# Varying a minibinder against the Clp R domain of rice ClpD2

A phenylalanine set in a loop marks this site on the Clp R domain of ClpD2, a chloroplast chaperone from Oryza sativa subsp. japonica. The binder has 71 residues and meets the site with two helices.

Target: AVVFSQREARGMGDETVAPHHLLLGLVAEDRSPLGFLASGVRVERAREACRAAVGKEGLAQAPVGLATDVPFSGASKRVFEAAVEFSRNMGCNFISPEHIALGLFNLNDPTTNNVLKSLGVDSSQLAKQALTRVQGE

Starting binder: SPRALRIALALRDQEIIHRGLARSTREKHRAQLAASSSRRERRRLRRDHRRYMRGLNAFFEKNERDARALQ

Folding the sequences together gives this model.
């Protein structure tokens, strides 16, 4: 998920990974049959929504290359700190994409919320799906 | 196997997260030290930084050990 998020930030010509790039990375990572936490959202539509939310409609994809050392924004740092807390509190041995998603939704980032709204998905339902996957229910 | 691949991708993500959090934290710490107005405040900032970094490193190192034990 994180590598995809770094690639998405570069694709938008940005210098840091922001929470909405983390969202794109989570969407790209979820290869389950329905995708993105059972919502059916695909990365192509999520990219369009992100570009619209930040005023970059029609932005051509910048060359991304193979570089993976894109630093985190302060908001993304808080997402990962929350993901660490979720993983620890749930007794998990990993930080999974589901923990990152829980941290992202917990941050309540305005841009991410606008993207989710435009995609017609509910972050509370996405969080429930993430918890189900982590807990094996 | 699909499980082994999922573990490997999670470990790659964890390494990137650990490294990125450490870098961002060190940058913030340097800025806080530069902005501090007293020796007492700088001492507190250094103590708090060391404590945070120890906890962060211990968490990720434990996860790496646990993942290797599953292989």
């Amino acid at each position: 998920a994180v590598v995809f998020s770094q690639r998405e930030a570069r694709g938008m010509g940005d210098e840091t990974v922001a929470p909405h790039h983390l969202l794109l990375g989570l969407v790209a990572e979820d290869r389950s049959p329905l995708g993105f936490l059972a919502s059916g959202v695909r990365v192509e539509r999520a990219r369009e929504a992100c570009r619209a939310a930040v005023g970059k409609e029609g932005l051509a994809q910048a060359p991304v290359g193979l570089a993976t050392d894109v630093p985190f924004s302060g908001a993304s740092k808080r997402v990962f700190e929350a993901a660490v807390e979720f993983s620890r509190n749930m007794g998990c041995n990993f930080i999974s994409p589901e923990h990152i998603a829980l941290g992202l939704f917990n941050l309540n980032d305005p841009t991410t919320n606008n993207v989710l709204k435009s995609l017609g998905v509910d972050s509370s339902q996405l969080a429930k799906q993430a918890l189900t996957r982590v807990q094996g229910e | 196997s699909p499980r082994a691949l999922r573990i490997a991708l999670a470990l790659r993500d964890q390494e990137i997260i650990h490294r990125g959090l450490a870098r961002s934290t060190r940058e913030k710490h340097r800025a806080q030290l530069a902005a501090s107005s007293s020796r007492r405040e700088r001492r507190r900032l250094r103590r708090d930084h060391r404590r945070y970094m120890r906890g962060l490193n211990a968490f990720f190192e434990k996860n790496e050990r646990d993942a290797r034990a599953l292989q």

All structures and binding outcomes here are computed, not measured. Each variant is made from the running best and compared with it.

## 1. I17Y and K62E

How are I17Y and K62E together expected to affect binding?

Result: Binding is likely much impaired. Binder Ile17, in helix 1, rests against target Val2 and Phe80, while Lys62, in helix 2, only grazes target Asn93. The variant cannot be placed reliably. Tyrosine may crowd the site, though neither replacement is tested alone.

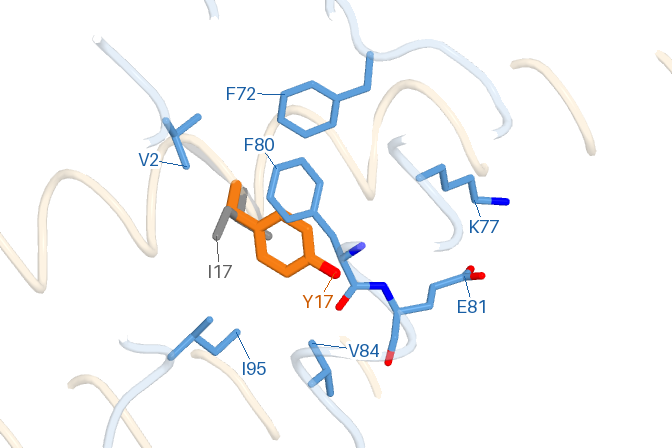
I17Y overlaid on the earlier pose near target Val2 and Phe80, with the old side chain gray, the new one orange and target residues blue. Dashes in these pictures mark polar contacts in a single prediction; the description keeps to bonds found in a majority of the models.

## 2. A67I

Would A67I be worth keeping?

Result: No, predicted binding declines. Binder Ala67, in helix 2, touches the target's loop phenylalanine, Phe94. Isoleucine leaves the pose uncertain, perhaps because this version of the binder accommodates its bulk poorly.

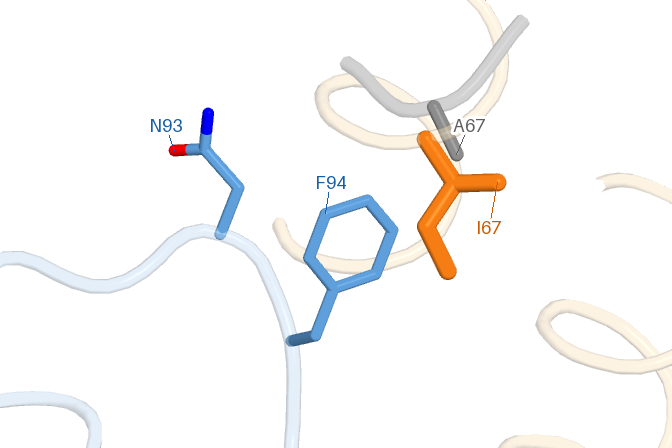
A67I overlaid on the earlier pose, beside target Asn93 and Phe94.

## 3. N63R

Would swapping in N63R be an upgrade?

Result: No, a predicted downgrade. Binder Asn63, in helix 2, lies against target Asn93. Long, charged arginine may fit this loop less well, but no dependable pose shows how.

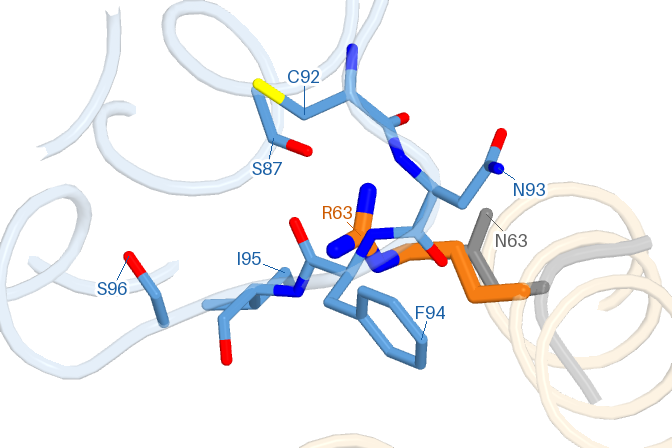
N63R overlaid on the earlier pose, near target Asn93, Phe94 and Ile95.

## 4. Q14M

How would Q14M change engagement with the target?

Result: It weakens modelled engagement. Binder Gln14, in helix 1, leans on target Phe94, and the variant's placement is unclear. Methionine could also pack against a ring, so that contact does not explain the decline.

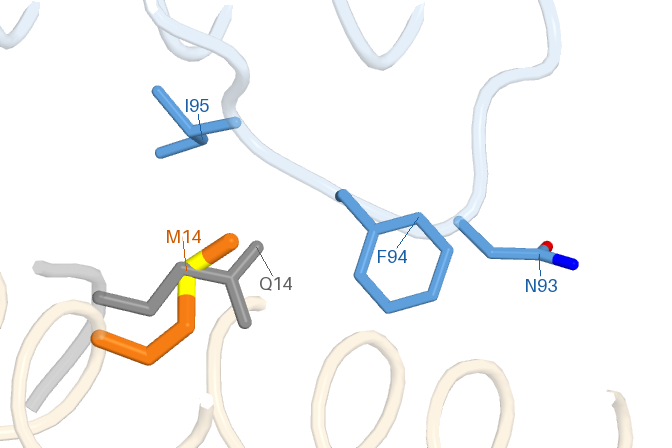
Q14M overlaid on the earlier pose, near target Phe94 and Ile95.

## 5. Q14N and Y52F

Up, down or flat: where do Q14N and Y52F take binding?

Result: Down, by prediction. Asparagine shortens the binder side chain that meets target Phe94. Phenylalanine removes the hydroxyl of binder Tyr52, a helix 2 residue that scarcely reaches target Glu81. Without a reliable pose or separate tests, the cause stays open.

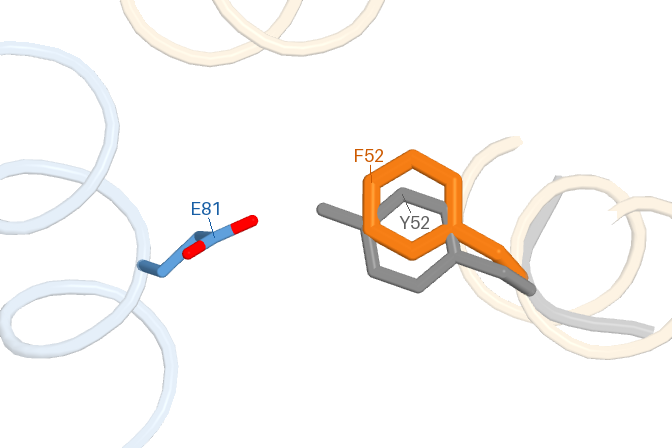
Y52F overlaid on the earlier pose, beside target Glu81.

## 6. D13Y

Would ordering D13Y give a better binder?

Result: No, it is predicted to be far worse. Binder Asp13, in helix 1, hydrogen-bonds to the backbone of target Ala1 and Val2. The variant has no settled pose. A small carboxylate suits exposed backbone NH groups, an arrangement that tyrosine probably cannot reproduce.

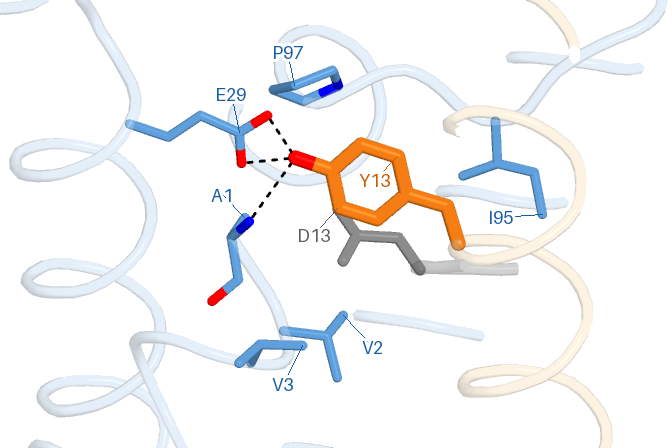
D13Y beside target Ala1, Val2, Val3 and Glu29.

## 7. F59E and D66N

What is the expected outcome of F59E with D66N?

Result: Binding is likely improved, and both helix 2 replacements enter the running best. Binder Phe59 lies against target Val84, Arg88 and Ile95, whereas Glu59 forms a salt bridge with Arg88. Binder Asn66 keeps aspartate's contact with target Asn93 and adds a hydrogen bond to its backbone, although binder Asn63 loses touch with that residue. Either new polar interaction could account for the gain.

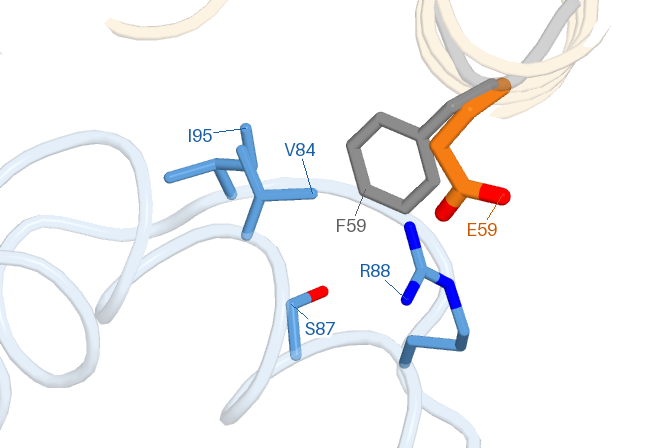
F59E beside target Val84, Arg88 and Ile95.

## 8. F60G

Is F60G worth adopting?

Result: No, computed binding falls sharply. Binder Phe60, in helix 2, covers target Val84 and Ile95, and no trustworthy pose remains without it. Glycine probably leaves this hydrophobic patch bare and may also loosen the helix.

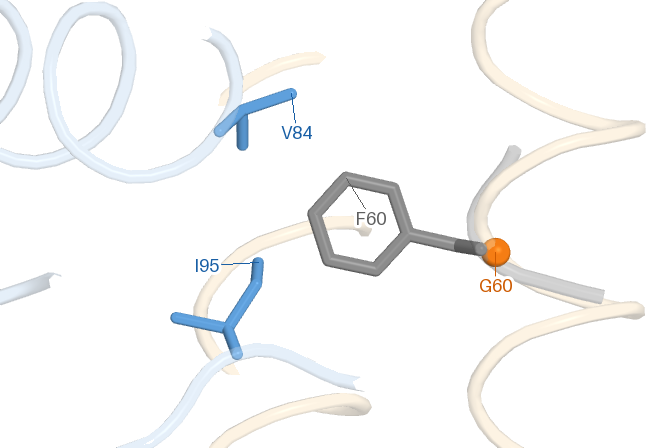
F60G beside target Val84 and Ile95.

## 9. R6E and S24Y

Would R6E with S24Y be an upgrade?

Result: No, a large predicted downgrade. In helix 1, binder Arg6 forms a salt bridge with target Glu98, and binder Ser24 touches target Lys77. The variant's pose is unresolved. Charge repulsion from glutamate, crowding by tyrosine or both may be responsible.

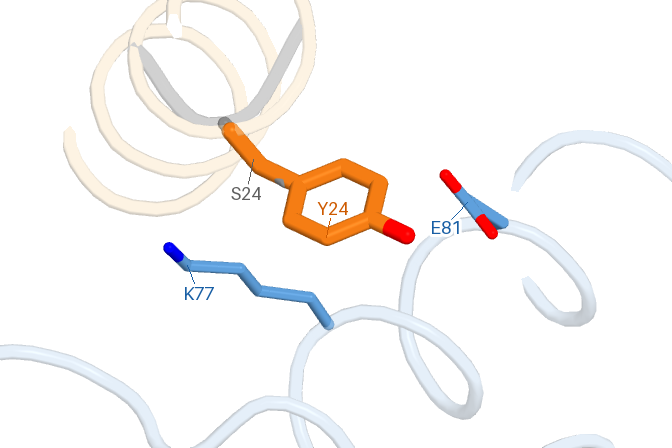
S24Y overlaid on the earlier pose, near target Lys77 and Glu81.

## 10. A67I

How would A67I change the running best's engagement?

Result: It strengthens modelled engagement and is carried forward. Like alanine, binder Ile67 meets target Phe94, but it offers more hydrophobic surface. Elsewhere, binder Leu9 and Ile17 gain contacts with target Val3 and Ile95, respectively, and binder Arg12 forms a salt bridge with target Asp69. Binder Arg6, Ala10 and Phe60 lose their respective contacts with target Glu98, Phe94 and Val84. The same replacement fares worse in variant 2, so its benefit appears to depend on F59E, D66N or both.

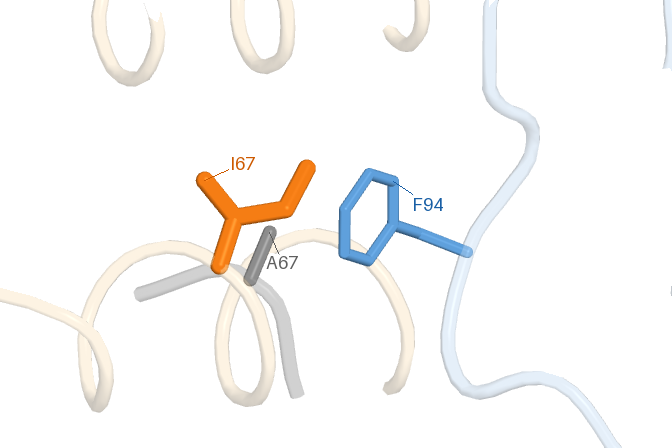
A67I beside target Phe94.

## 11. D13Y and I17F

Do D13Y and I17F send binding up or down, or leave it flat?

Result: Far down, by prediction. Binder Asp13 now hydrogen-bonds to the backbone of target Ala1, Val2 and Val3, despite the like charge of target Glu29 nearby. Binder Ile17 nestles among target Val2, Phe80 and Ile95. No convincing pose emerges with the two rings. D13Y alone is already costly in variant 6, so the share of I17F is unknown.

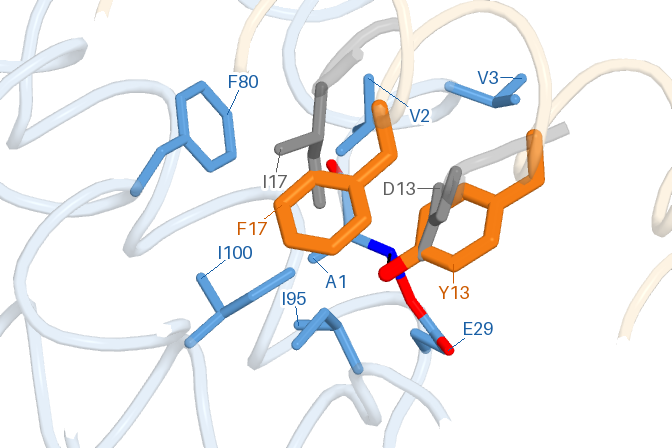
D13Y and I17F near target Val2, Glu29, Phe80 and Ile95.

## 12. R23E

Would ordering R23E give a better binder?

Result: Yes, it is predicted to bind better and becomes the running best. Binder Arg23, in helix 1, only brushes target Pro71, while Glu23 lies against target Lys77 and forms a salt bridge with it. Matching that positive charge plausibly explains the gain. Binder Leu21 also picks up target Glu81 and Val84, and binder Ser24 gains a hydrogen bond to that glutamate.

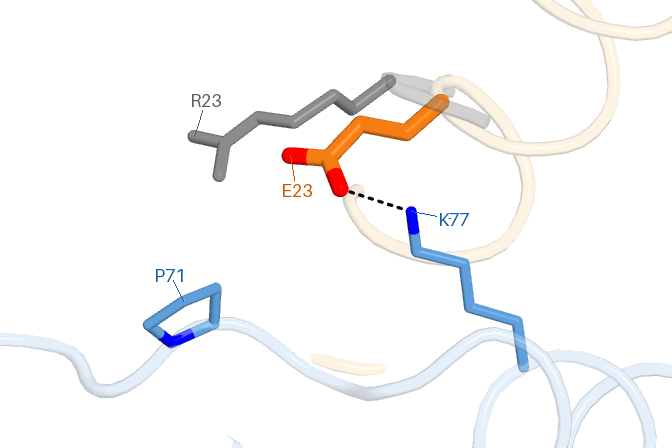
R23E beside target Pro71 and Lys77.

## 13. R19H

How is R19H expected to compare with the running best?

Result: Binding is likely comparable, and the replacement is not kept. Binder Arg19, in helix 1, forms a salt bridge with target Asp69, whereas histidine makes no lasting contact. The bridge seems dispensable, perhaps because binder Arg12 pairs with the same aspartate.

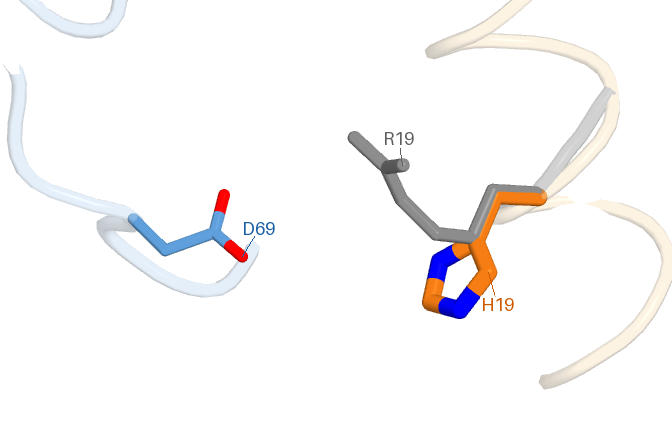
R19H beside target Asp69.

## 14. L9V and I67L

Would L9V with I67L be worth keeping?

Result: Not especially; predicted binding barely changes, so the running best stands. Binder position 9, in helix 1, still touches target Phe4, and position 67 still touches target Phe94, though binder Leu70 loses its contact with that ring. These similar aliphatic side chains appear to be tolerated together.

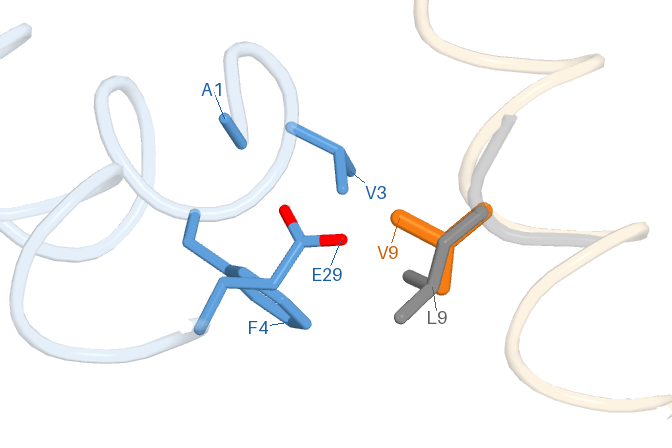
L9V near target Val3 and Phe4.

## 15. L21F

Suppose L21F is swapped in. Is that an upgrade?

Result: No, a steep predicted downgrade. Binder Leu21, in helix 1, fits against target Phe80, Glu81 and Val84. Phenylalanine keeps the latter two but loses Phe80, suggesting that its rigid ring matches this surface poorly.

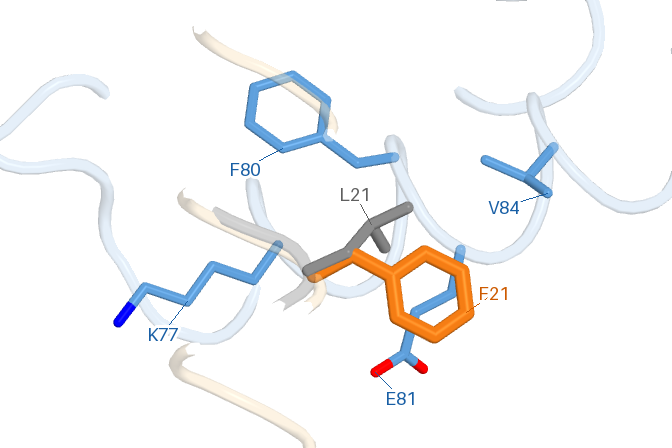
L21F near target Phe80, Glu81 and Val84.

## 16. Q14N and E59F

How would Q14N with E59F change engagement?

Result: Modelled engagement stays about the same, and neither is kept. Binder Asn14 retains glutamine's hydrogen bond to the backbone of target Ile95 and also presses against that residue. Binder Phe59 trades the salt bridge for packing against target Val84, Arg88 and Ile95. Binder Ala10 and Phe60 regain target Phe94 and Val84, while binder Leu21, Ser24 and Glu27 lose their respective links to target Val84, Glu81 and Lys77. Gains and losses may cancel.

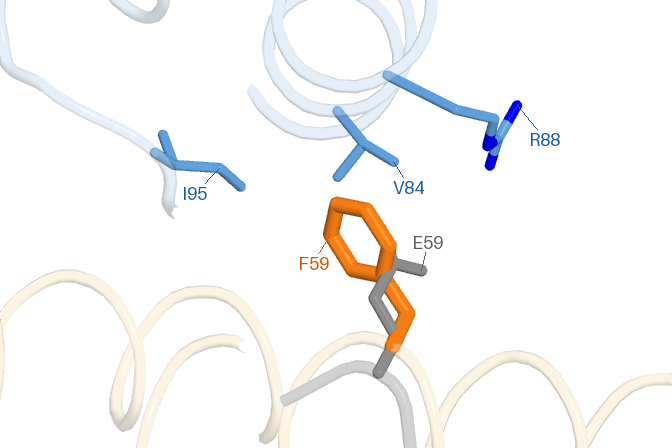
E59F beside target Val84, Arg88 and Ile95.

## Which design ranks highest?

The overall best carries R23E, F59E, D66N and A67I. Its predicted binding is far better than that of the start, and its interface is modelled with confidence.

Final binder: SPRALRIALALRDQEIIHRGLAESTREKHRAQLAASSSRRERRRLRRDHRRYMRGLNAEFEKNERNIRALQ

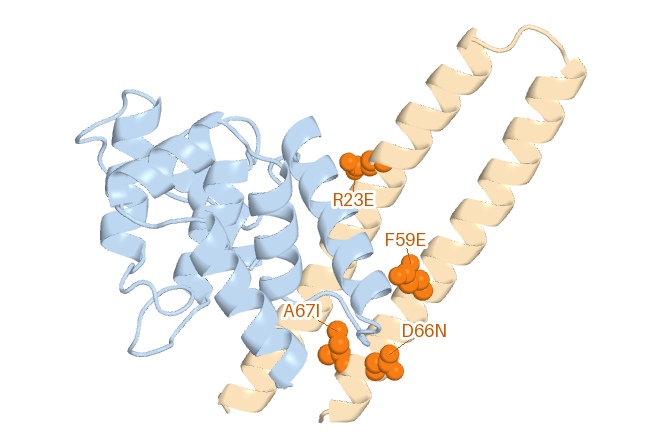
The final complex, with the target pale blue, the binder pale orange and side chains that differ from the start as orange spheres.

## What does this target want from a binder?

On binder helix 1, the predictions favor aspartate at 13 for the target's N-terminal backbone, aliphatic side chains at 17 and 21 around target Phe80, and glutamate at 23 facing target Lys77.

On helix 2, they favor a substantial hydrophobic residue at 60 over target Ile95. Binder Glu59 and Asn66 help as a pair, facing target Arg88 and Asn93, although Phe59 with Asn14 does about as well in the final background. With Glu59 and Asn66 present, isoleucine or probably leucine at 67 suits target Phe94.

The predictions argue against tyrosine at binder position 13, phenylalanine at 21 and glycine at 60, and less strongly against methionine at 14 and arginine at 63. Aromatics at 17, glutamate at 6 and tyrosine at 24 are also suspect, though each appears only alongside another replacement.